Mutating a nanobody against Tepidicaulis protein M2A_0704

The surface that this nanobody covered on UPF0235 protein M2A_0704, from Tepidicaulis, was centred on a beta strand and the loop leading out of it. It extended to a nearby helix, to other strands and to a loop near the start of the chain, offering a mixture of exposed backbone, nonpolar side chains and charges.

Target sequence: MSGGPEKAGEKGAGLRSHPEGLALTLKVVPGAKASRIDGWEEDADGSPLLRLRVSAAPEKGKANGAVLKLLAKSLGLPAGRLRVLSGQTGRTKVVLIEDAQRQEGGALTARLEAAARKK

Starting nanobody sequence: QVQLQESGGGLVQAGGSLRLSCAASGITVDDKALAWYRQTPGKQRERIAIIDVLYNINYVDSVKGRFTISRDDAKNTMYLQMNSLIPEDTAVYYCNLIKDSRHGFLAFWGRGTQVTVSS

Folding the sequences together gives this model.
């Protein structure tokens, strides 16, 4: 009978408390053949990133709309609940889920992980 | 050192207009969501308008159609145009930005500017 630590969820647990809701960091791959959630990875500092790809061209602004649409669908939320807090032109974006309460974090994480497992 | 400085407040008669400005120093605003809050005595500070990095905007219902948030990233400044003012708009108005740091989100606030609307 071996038991490890009771705490879990460091992988895929990238939802962070924000004064207006919950936020996550995305790594975006534009210009893909199909849009999908790829899964969680870590940046150089070990912080979690959700990698996703979108079929929209890498032109200014077009990928942002596709990213928000994909993320909203994967979360089961209206796109109007999402705000881009930073990363207008970069591949790394921070997105706020407005009015998401801390207790919703587990369900939202589970939806993102389920979306990442679908291919 | 990060500073946010509001200006443009004052005393105005009902039906009048004011334009608030928020100048930032020590931080660039051009890749950050920006917000205006207000506070009346005895109440919590409430967010009344937000503009994100994609220029998507949300207002609370009580100011929608009367107030307009805007940003001028080249001048590192945000604005709130306030039209058709009513005495219920009397409050201290604060500008806000939230920086994503390695230890979480850090909120920066201006010192506030008083708006007083007389009947």
């Amino acid at each position: 009978m071996s038991g490890g630590p009771e705490k879990a969820g460091e992988k895929g647990a990238g939802l962070r408390s924000h004064p207006e809701g919950l936020a996550l960091t995305l790594k975006v791959v534009p210009g893909a053949k199909a849009s999908r959630i790829d899964g969680w990875e870590e940046d150089a500092d070990g912080s979690p990133l959700l990698r996703l790809r979108v079929s929209a061209a890498p032109e200014k602004g077009k990928a942002n709309g596709a990213v928000l649409k994909l993320l909203a669908k994967s979360l089961g939320l209206p796109a109007g609940r999402l705000r881009v807090l930073s990363g207008q032109t970069g591949r790394t974006k921070v997105v706020l889920i407005e009015d998401a309460q801390r207790q919703e974090g587990g369900a939202l994480t589970a939806r993102l992980e389920a979306a990442a497992r679908k291919k | 050192q990060v500073q946010l400085q509001e200006s443009g407040g004052g005393l105005v008669q009902a039906g009048g207009s004011l334009r608030l400005s928020c100048a930032a120093s020590g931080i660039t605003v051009d890749d950050k969501a920006l917000a205006w809050y207000r506070q009346t005595p005895g109440k919590q500070r409430e967010r009344i308008a937000i503009i994100d990095v994609l220029y998507n905007i949300n207002y609370v219902d009580s100011v929608k159609g009367r107030f307009t948030i805007s940003r001028d990233d080249a001048k590192n400044t945000m604005y709130l145009q306030m039209n058709s003012l009513i005495p219920e708009d009397t409050a201290v108005y604060y500008c806000n930005l939230i920086k994503d740091s390695r230890h979480g989100f850090l909120a920066f606030w201006g010192r506030g500017t008083q708006v007083t609307v007389s009947s």

All structures here were computed, and every verdict on binding was a prediction drawn from a modelled interface, not a measurement. Residues are numbered sequentially along each chain, without an antibody numbering scheme.

At the start, the binder's CDR1 and CDR2 loops met the target's strand at R83 to S86 and the following loop at G87 and Q88. CDR3 covered target R16, H18, P19, A23 and V94. From the binder's framework, Y37 hydrogen-bonded to target E20, and R47 formed a salt bridge with target E98. Each round was compared with the parent, meaning the best design up to that point.

In round 1, F105->L in CDR3 was predicted to bind worse. The phenylalanine had rested against target R16, H18, A23 and V94. Leucine kept R16 and V94 and found packing and a backbone hydrogen bond at target A8, but let go of H18 and A23. In CDR2, D52 and L54 lost contacts with target V84, although V53 gained a hydrogen bond to target Q88. The smaller, branched side chain probably could not cover the patch as the flat ring had.

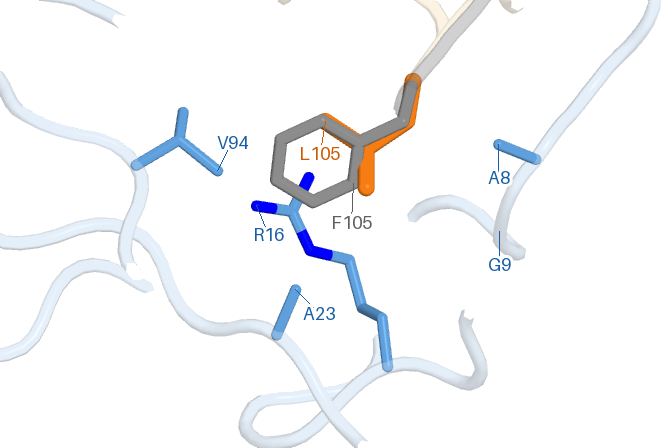
F105->L with target A8, R16, A23 and V94, the old binder laid onto the new pose, showing the old side chain in gray, the new one in orange and target residues in blue. Only one of the repeated predictions is pictured each time, with dashes for its possible hydrogen bonds; only those that persist from model to model count as bonds in the text.

Round 2 tried V53->H in CDR2, which was predicted to be severely damaging. The valine had packed against target V84, and their backbones had shared a hydrogen bond. With histidine, the binder could not be placed reliably. Backbone pairing holds chains close together, so there may have been too little room for a ring.

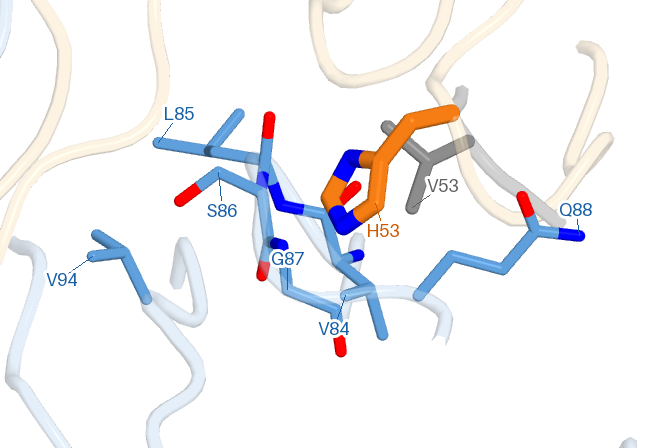
V53->H beside target V84 to Q88, with the variant laid onto the earlier design's pose.

In round 3, F105->Y was computed to be highly unfavorable. Tyrosine adds only a hydroxyl to this CDR3 ring, yet no dependable binding arrangement emerged. The parent's ring touched the nonpolar target residues A23 and V94, where a hydroxyl might have lacked either space or a hydrogen-bonding partner.

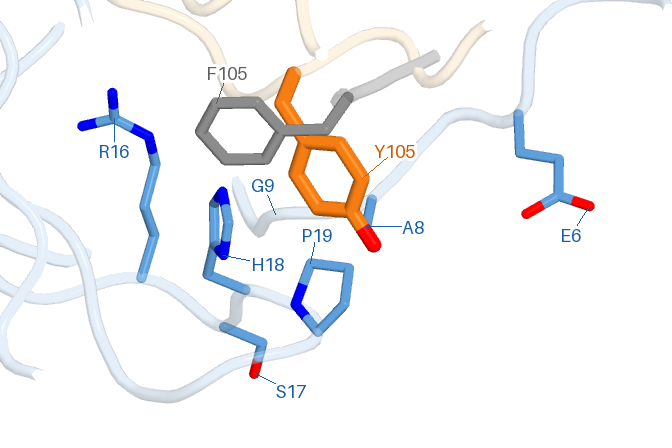
F105->Y with target E6, A8, G9 and R16 to P19.

With V53->L in round 4, the modelled interface deteriorated sharply. The valine's close fit against target V84 gave way to an uncertain placement of the whole binder. Since leucine is also nonpolar, its greater length or different branching was the likely difficulty.

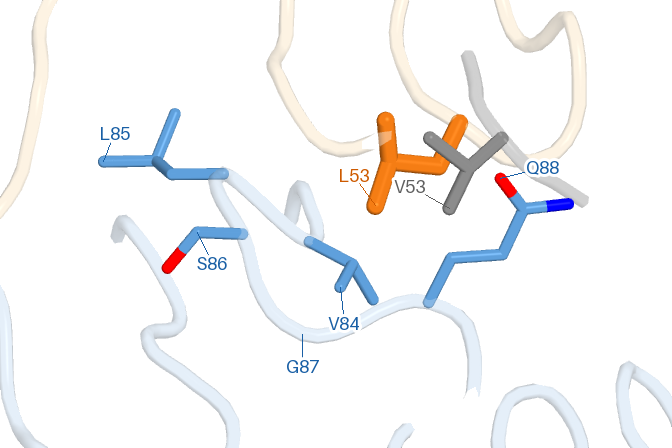
V53->L alongside target V84 to Q88.

Round 5 changed the next CDR2 residue, L54->F, and the variant was predicted to bind far worse. Leucine had spanned N64 on the target's helix and V84 on its strand. Phenylalanine yielded no convincing complex, perhaps because a rigid ring could not settle between them in the same way.

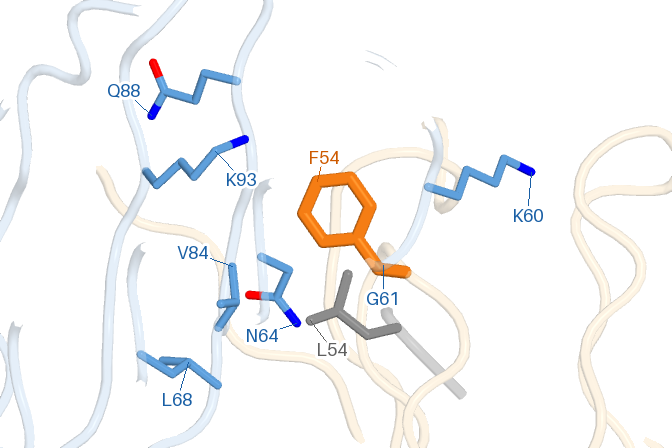
L54->F among target residues including N64, L68, V84 and Q88.

The CDR1 mutation K32->G, in round 6, was predicted to be very harmful. Lysine had only grazed target L85, so lost contacts did not explain why the variant lacked a well-defined position on the target. Glycine makes a backbone more flexible, and it may have loosened the loop carrying the binder's contact residues D31 and A33.

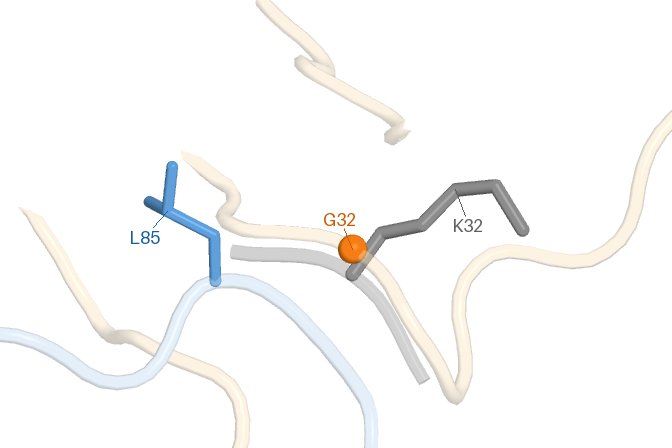
K32->G near target L85, with the variant superimposed on the earlier design's pose.

Round 7 introduced L106->V in CDR3, which was predicted to be advantageous, and this variant became the parent. Neither side chain made a lasting contact with the target, but the binder shifted its position. Direct contacts did not account for the gain. One possibility is that valine, which branches close to the backbone, altered the shape of the loop next to binder F105.

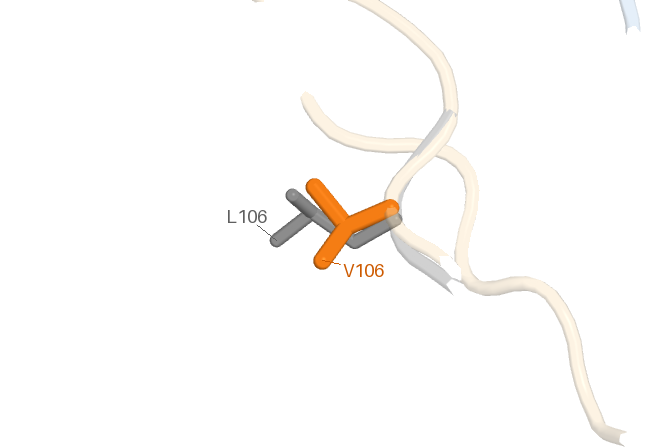
L106->V, with no target residue near enough to be drawn.

Round 8 combined L54->S in CDR2 with I98->N in CDR3, and the pair was computed to be strongly unfavorable. Serine exchanged leucine's packing against target N64 and V84 for hydrogen bonds to N64 and Q88. Asparagine hardly reached target H18 and P19, which isoleucine had covered, and binder V53 lost its backbone bond with target V84. New hydrogen bonds must compete with water and apparently did not repay these losses, though neither mutation could be blamed alone.

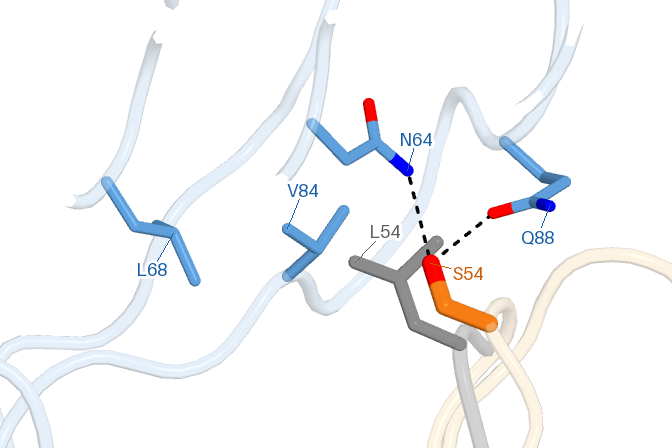
L54->S with target N64, L68, V84 and Q88.

In round 9, the CDR2 mutations I50->V and I57->T together were predicted to be very damaging. Valine packed against target R83, where isoleucine had only brushed R83 and E98, while threonine gave up a faint contact with R83. Elsewhere, binder D31 lost its hydrogen bond to the backbone of target Q88, and binder D52 and V53 lost theirs to that of target V84. Binder R47 also came near the similarly positive target R83. The weakened hold on the target's backbone plausibly outweighed the local gain.

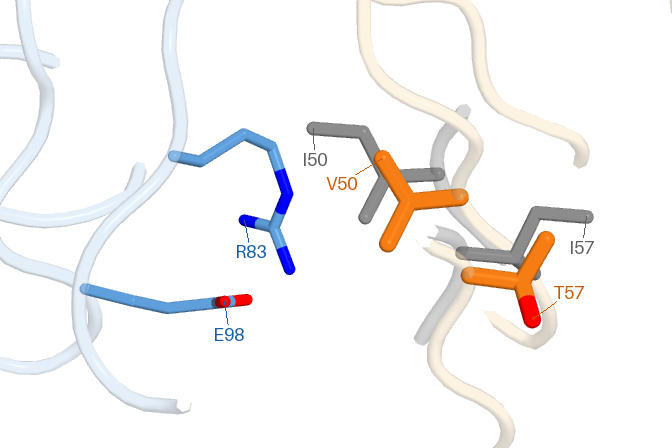
I50->V and I57->T with target R83 and E98.

Round 10 tested L54->R, and predicted binding fell steeply. Leucine's contacts with target N64 and V84 were not replaced by any trustworthy arrangement. A long, charged side chain seemed a poor substitute for compact nonpolar packing at this spot.

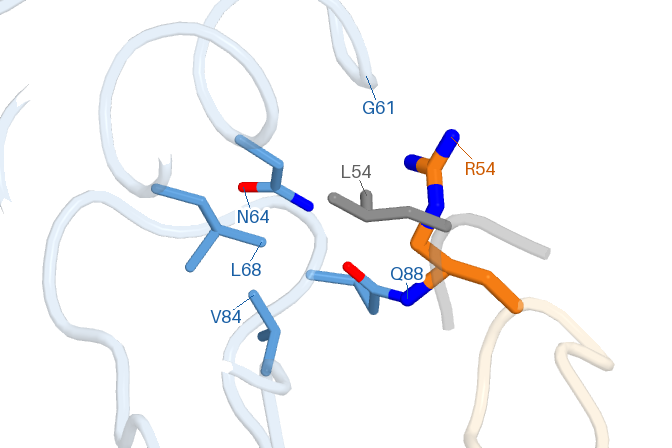
L54->R near target G61, N64, L68, V84 and Q88.

The mutation in round 11 was V53->A, and the modelled interface improved, so it joined V106 in the parent. Alanine kept the backbone bond and packing with target V84 and touched S86, while giving up the packing and hydrogen bond that valine had by then made with target Q88. Binder N58 gained contact with target R83, although binder R47 also approached that like charge. Set beside the histidine and leucine results, this suggested that a small side chain let CDR2 sit more comfortably against the strand.

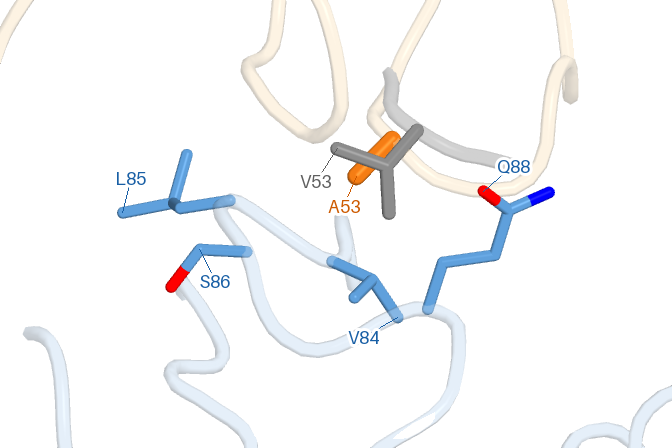
V53->A against target V84, L85, S86 and Q88.

Round 12 paired L54->P with I98->L, a combination predicted to bind much worse. Leucine at 98 still covered target H18 and P19, but proline lost the packing against target N64 and V84 and scarcely met Q88. The binder moved, gaining a salt bridge from R47 to target E20 and a backbone bond from F105 to target S17. Meanwhile its D31 lost contact with target S86 and hydrogen bonds to G87 and Q88. Proline, which constrains the backbone, was the likelier cause, but it was not tested alone.

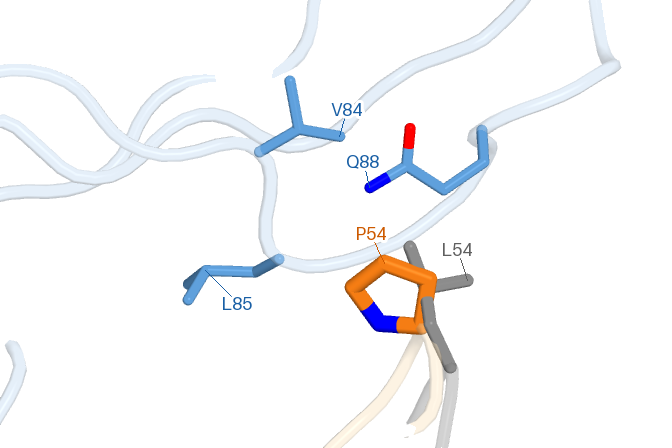
L54->P with target V84, L85 and Q88, the old binder laid onto the new pose.

In round 13, D30->Y and K32->R in CDR1 were together predicted to be helpful, and both were carried forward. Aspartate had only skimmed target Q88, whereas tyrosine lay against it and formed a hydrogen bond. Arginine, like lysine before it, made marginal contact with target L85. The backbone of binder A53 gained a hydrogen bond to target Q88, and binder F105 lost a contact with target S17. Tyrosine suits a glutamine by offering both a flat surface and a polar group, which may explain the gain, although arginine's share could not be separated.

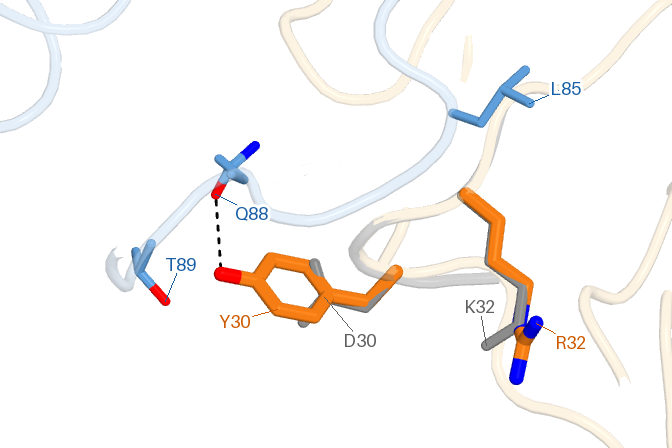
D30->Y and K32->R with target L85, Q88 and T89.

Round 14 made Y30->S and F105->G, which were computed to be highly unfavorable. The parent's tyrosine had engaged target Q88, and its phenylalanine had covered target R16, H18, A23, L85 and V94. Without these rings, the model gave no reliable placement. Stripping packing surface from CDR1 and CDR3 at once was probably too costly, but the individual effects remained unknown.

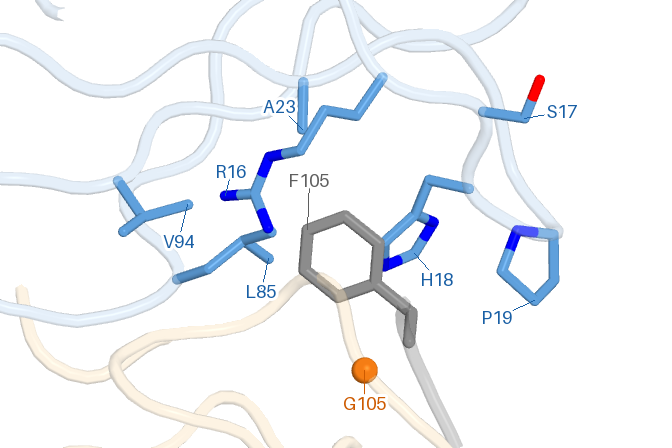
F105->G with target R16 to P19, A23, L85 and V94, the variant overlaid on the earlier design's pose.

With A53->L in round 15, the modelled interface deteriorated greatly. Alanine had nestled against target V84 while its backbone bonded to V84 and Q88. Leucine left the binding geometry unresolved, as it had in round 4. The same result in a different parent strengthened the inference that space here was limited.

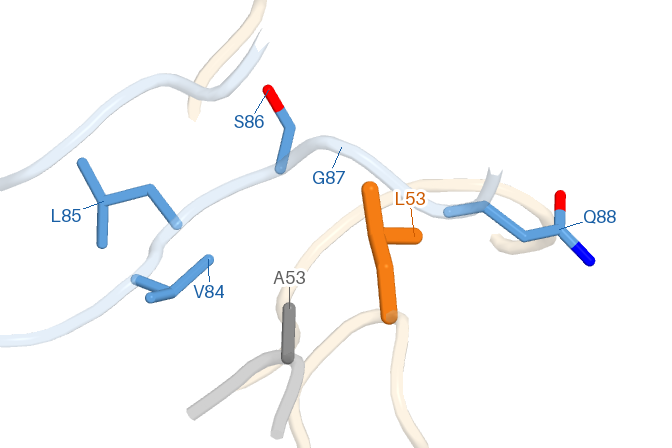
A53->L next to target V84 to Q88.

Round 16 tried I50->F in CDR2, which was predicted to be tolerated, with essentially no change, and the parent was retained. Both side chains packed against target R83, while binder N58 lost its contact with that residue in the variant. An arginine can lie against either an aliphatic or an aromatic group, so the ring may simply have supplied equivalent packing.

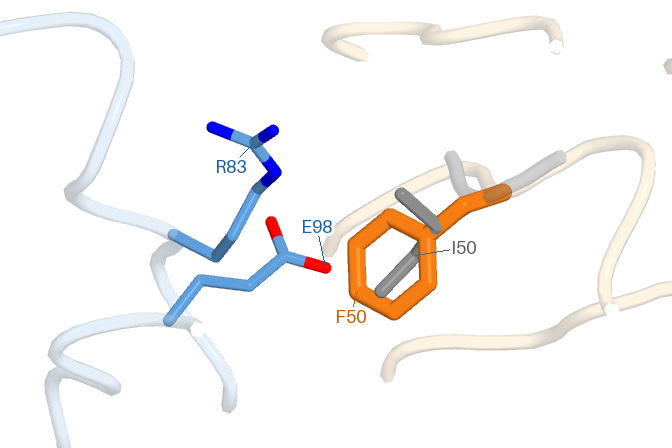
I50->F with target R83 and E98.

In round 17, D31->I in CDR1 and L54->P in CDR2 were predicted to be severely harmful. Aspartate had lain along target S86 to Q88 and hydrogen-bonded to the backbone of G87 and Q88, while leucine had touched target N64, V84 and Q88. The variant produced no credible complex. An isoleucine side chain cannot accept hydrogen bonds, and proline lacks leucine's reach, so either or both could have been responsible.

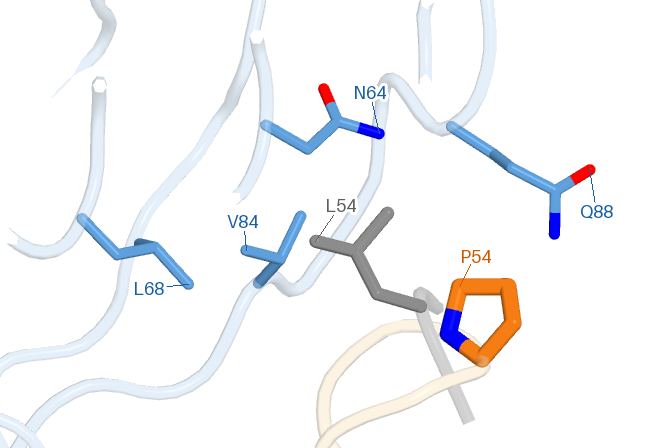
L54->P with target N64, L68, V84 and Q88, the variant laid onto the earlier design's pose.

Round 18 introduced L54->W, and the variant was predicted to bind far worse. Tryptophan kept leucine's contacts with target N64, V84 and Q88 and added K93, while binder D52 lost its packing against target R83. These changes did not readily explain so large a decline. The bulky ring may have strained the fit of CDR2, a reminder that touching more of a target need not improve a design.

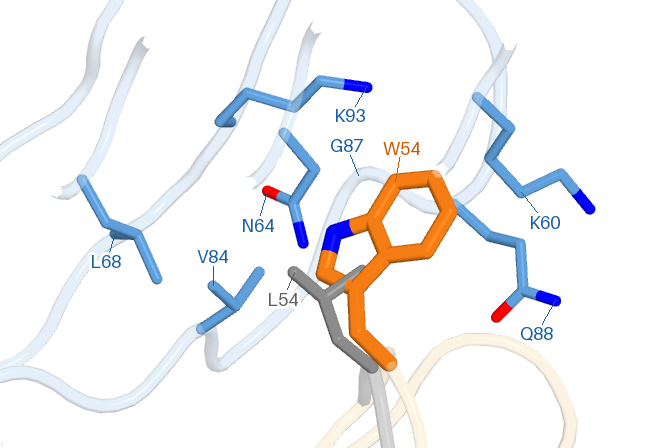
L54->W among target residues including N64, L68, V84, Q88 and K93.

The best design overall was the one from round 13, carrying D30->Y, K32->R, V53->A and L106->V. It was predicted to bind far better than the starting nanobody, although confidence in its modelled interface was only moderate.

Final nanobody sequence: QVQLQESGGGLVQAGGSLRLSCAASGITVYDRALAWYRQTPGKQRERIAIIDALYNINYVDSVKGRFTISRDDAKNTMYLQMNSLIPEDTAVYYCNLIKDSRHGFVAFWGRGTQVTVSS

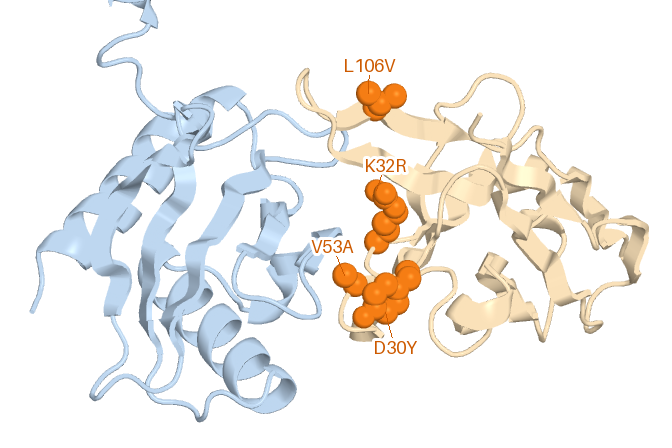
The whole final complex, with the target in pale blue, the binder in pale orange and the side chains that differ from the start as orange spheres.

Taken together, the predictions favored a binder that held the target's backbone from V84 to Q88. Binder D31 bonded to target G87 and Q88, while binder D52 and the backbone of residue 53 bonded to target V84. Binder position 53 did best with a small side chain, alanine, and position 54 with leucine against target N64, V84 and Q88. Tyrosine at binder position 30, facing target Q88, was favored in combination with arginine at 32.

In CDR3, the predictions preferred phenylalanine at 105, over the patch around target H18, A23 and V94, and valine at 106 despite its lack of steady contact. The best design also kept I98 against target H18 and P19, along with polar links from binder D100, R47 and Y37 to target R16, E98 and E20, respectively, though those links were never tested by mutation. Binder position 50 accepted isoleucine or phenylalanine. The changes to avoid in the binder, according to the predictions, were larger residues at 53, aromatic rings or arginine at 54, leucine or tyrosine at 105, glycine at 32, and combinations that traded nonpolar packing for polar contacts or pulled D31 away from the target's backbone.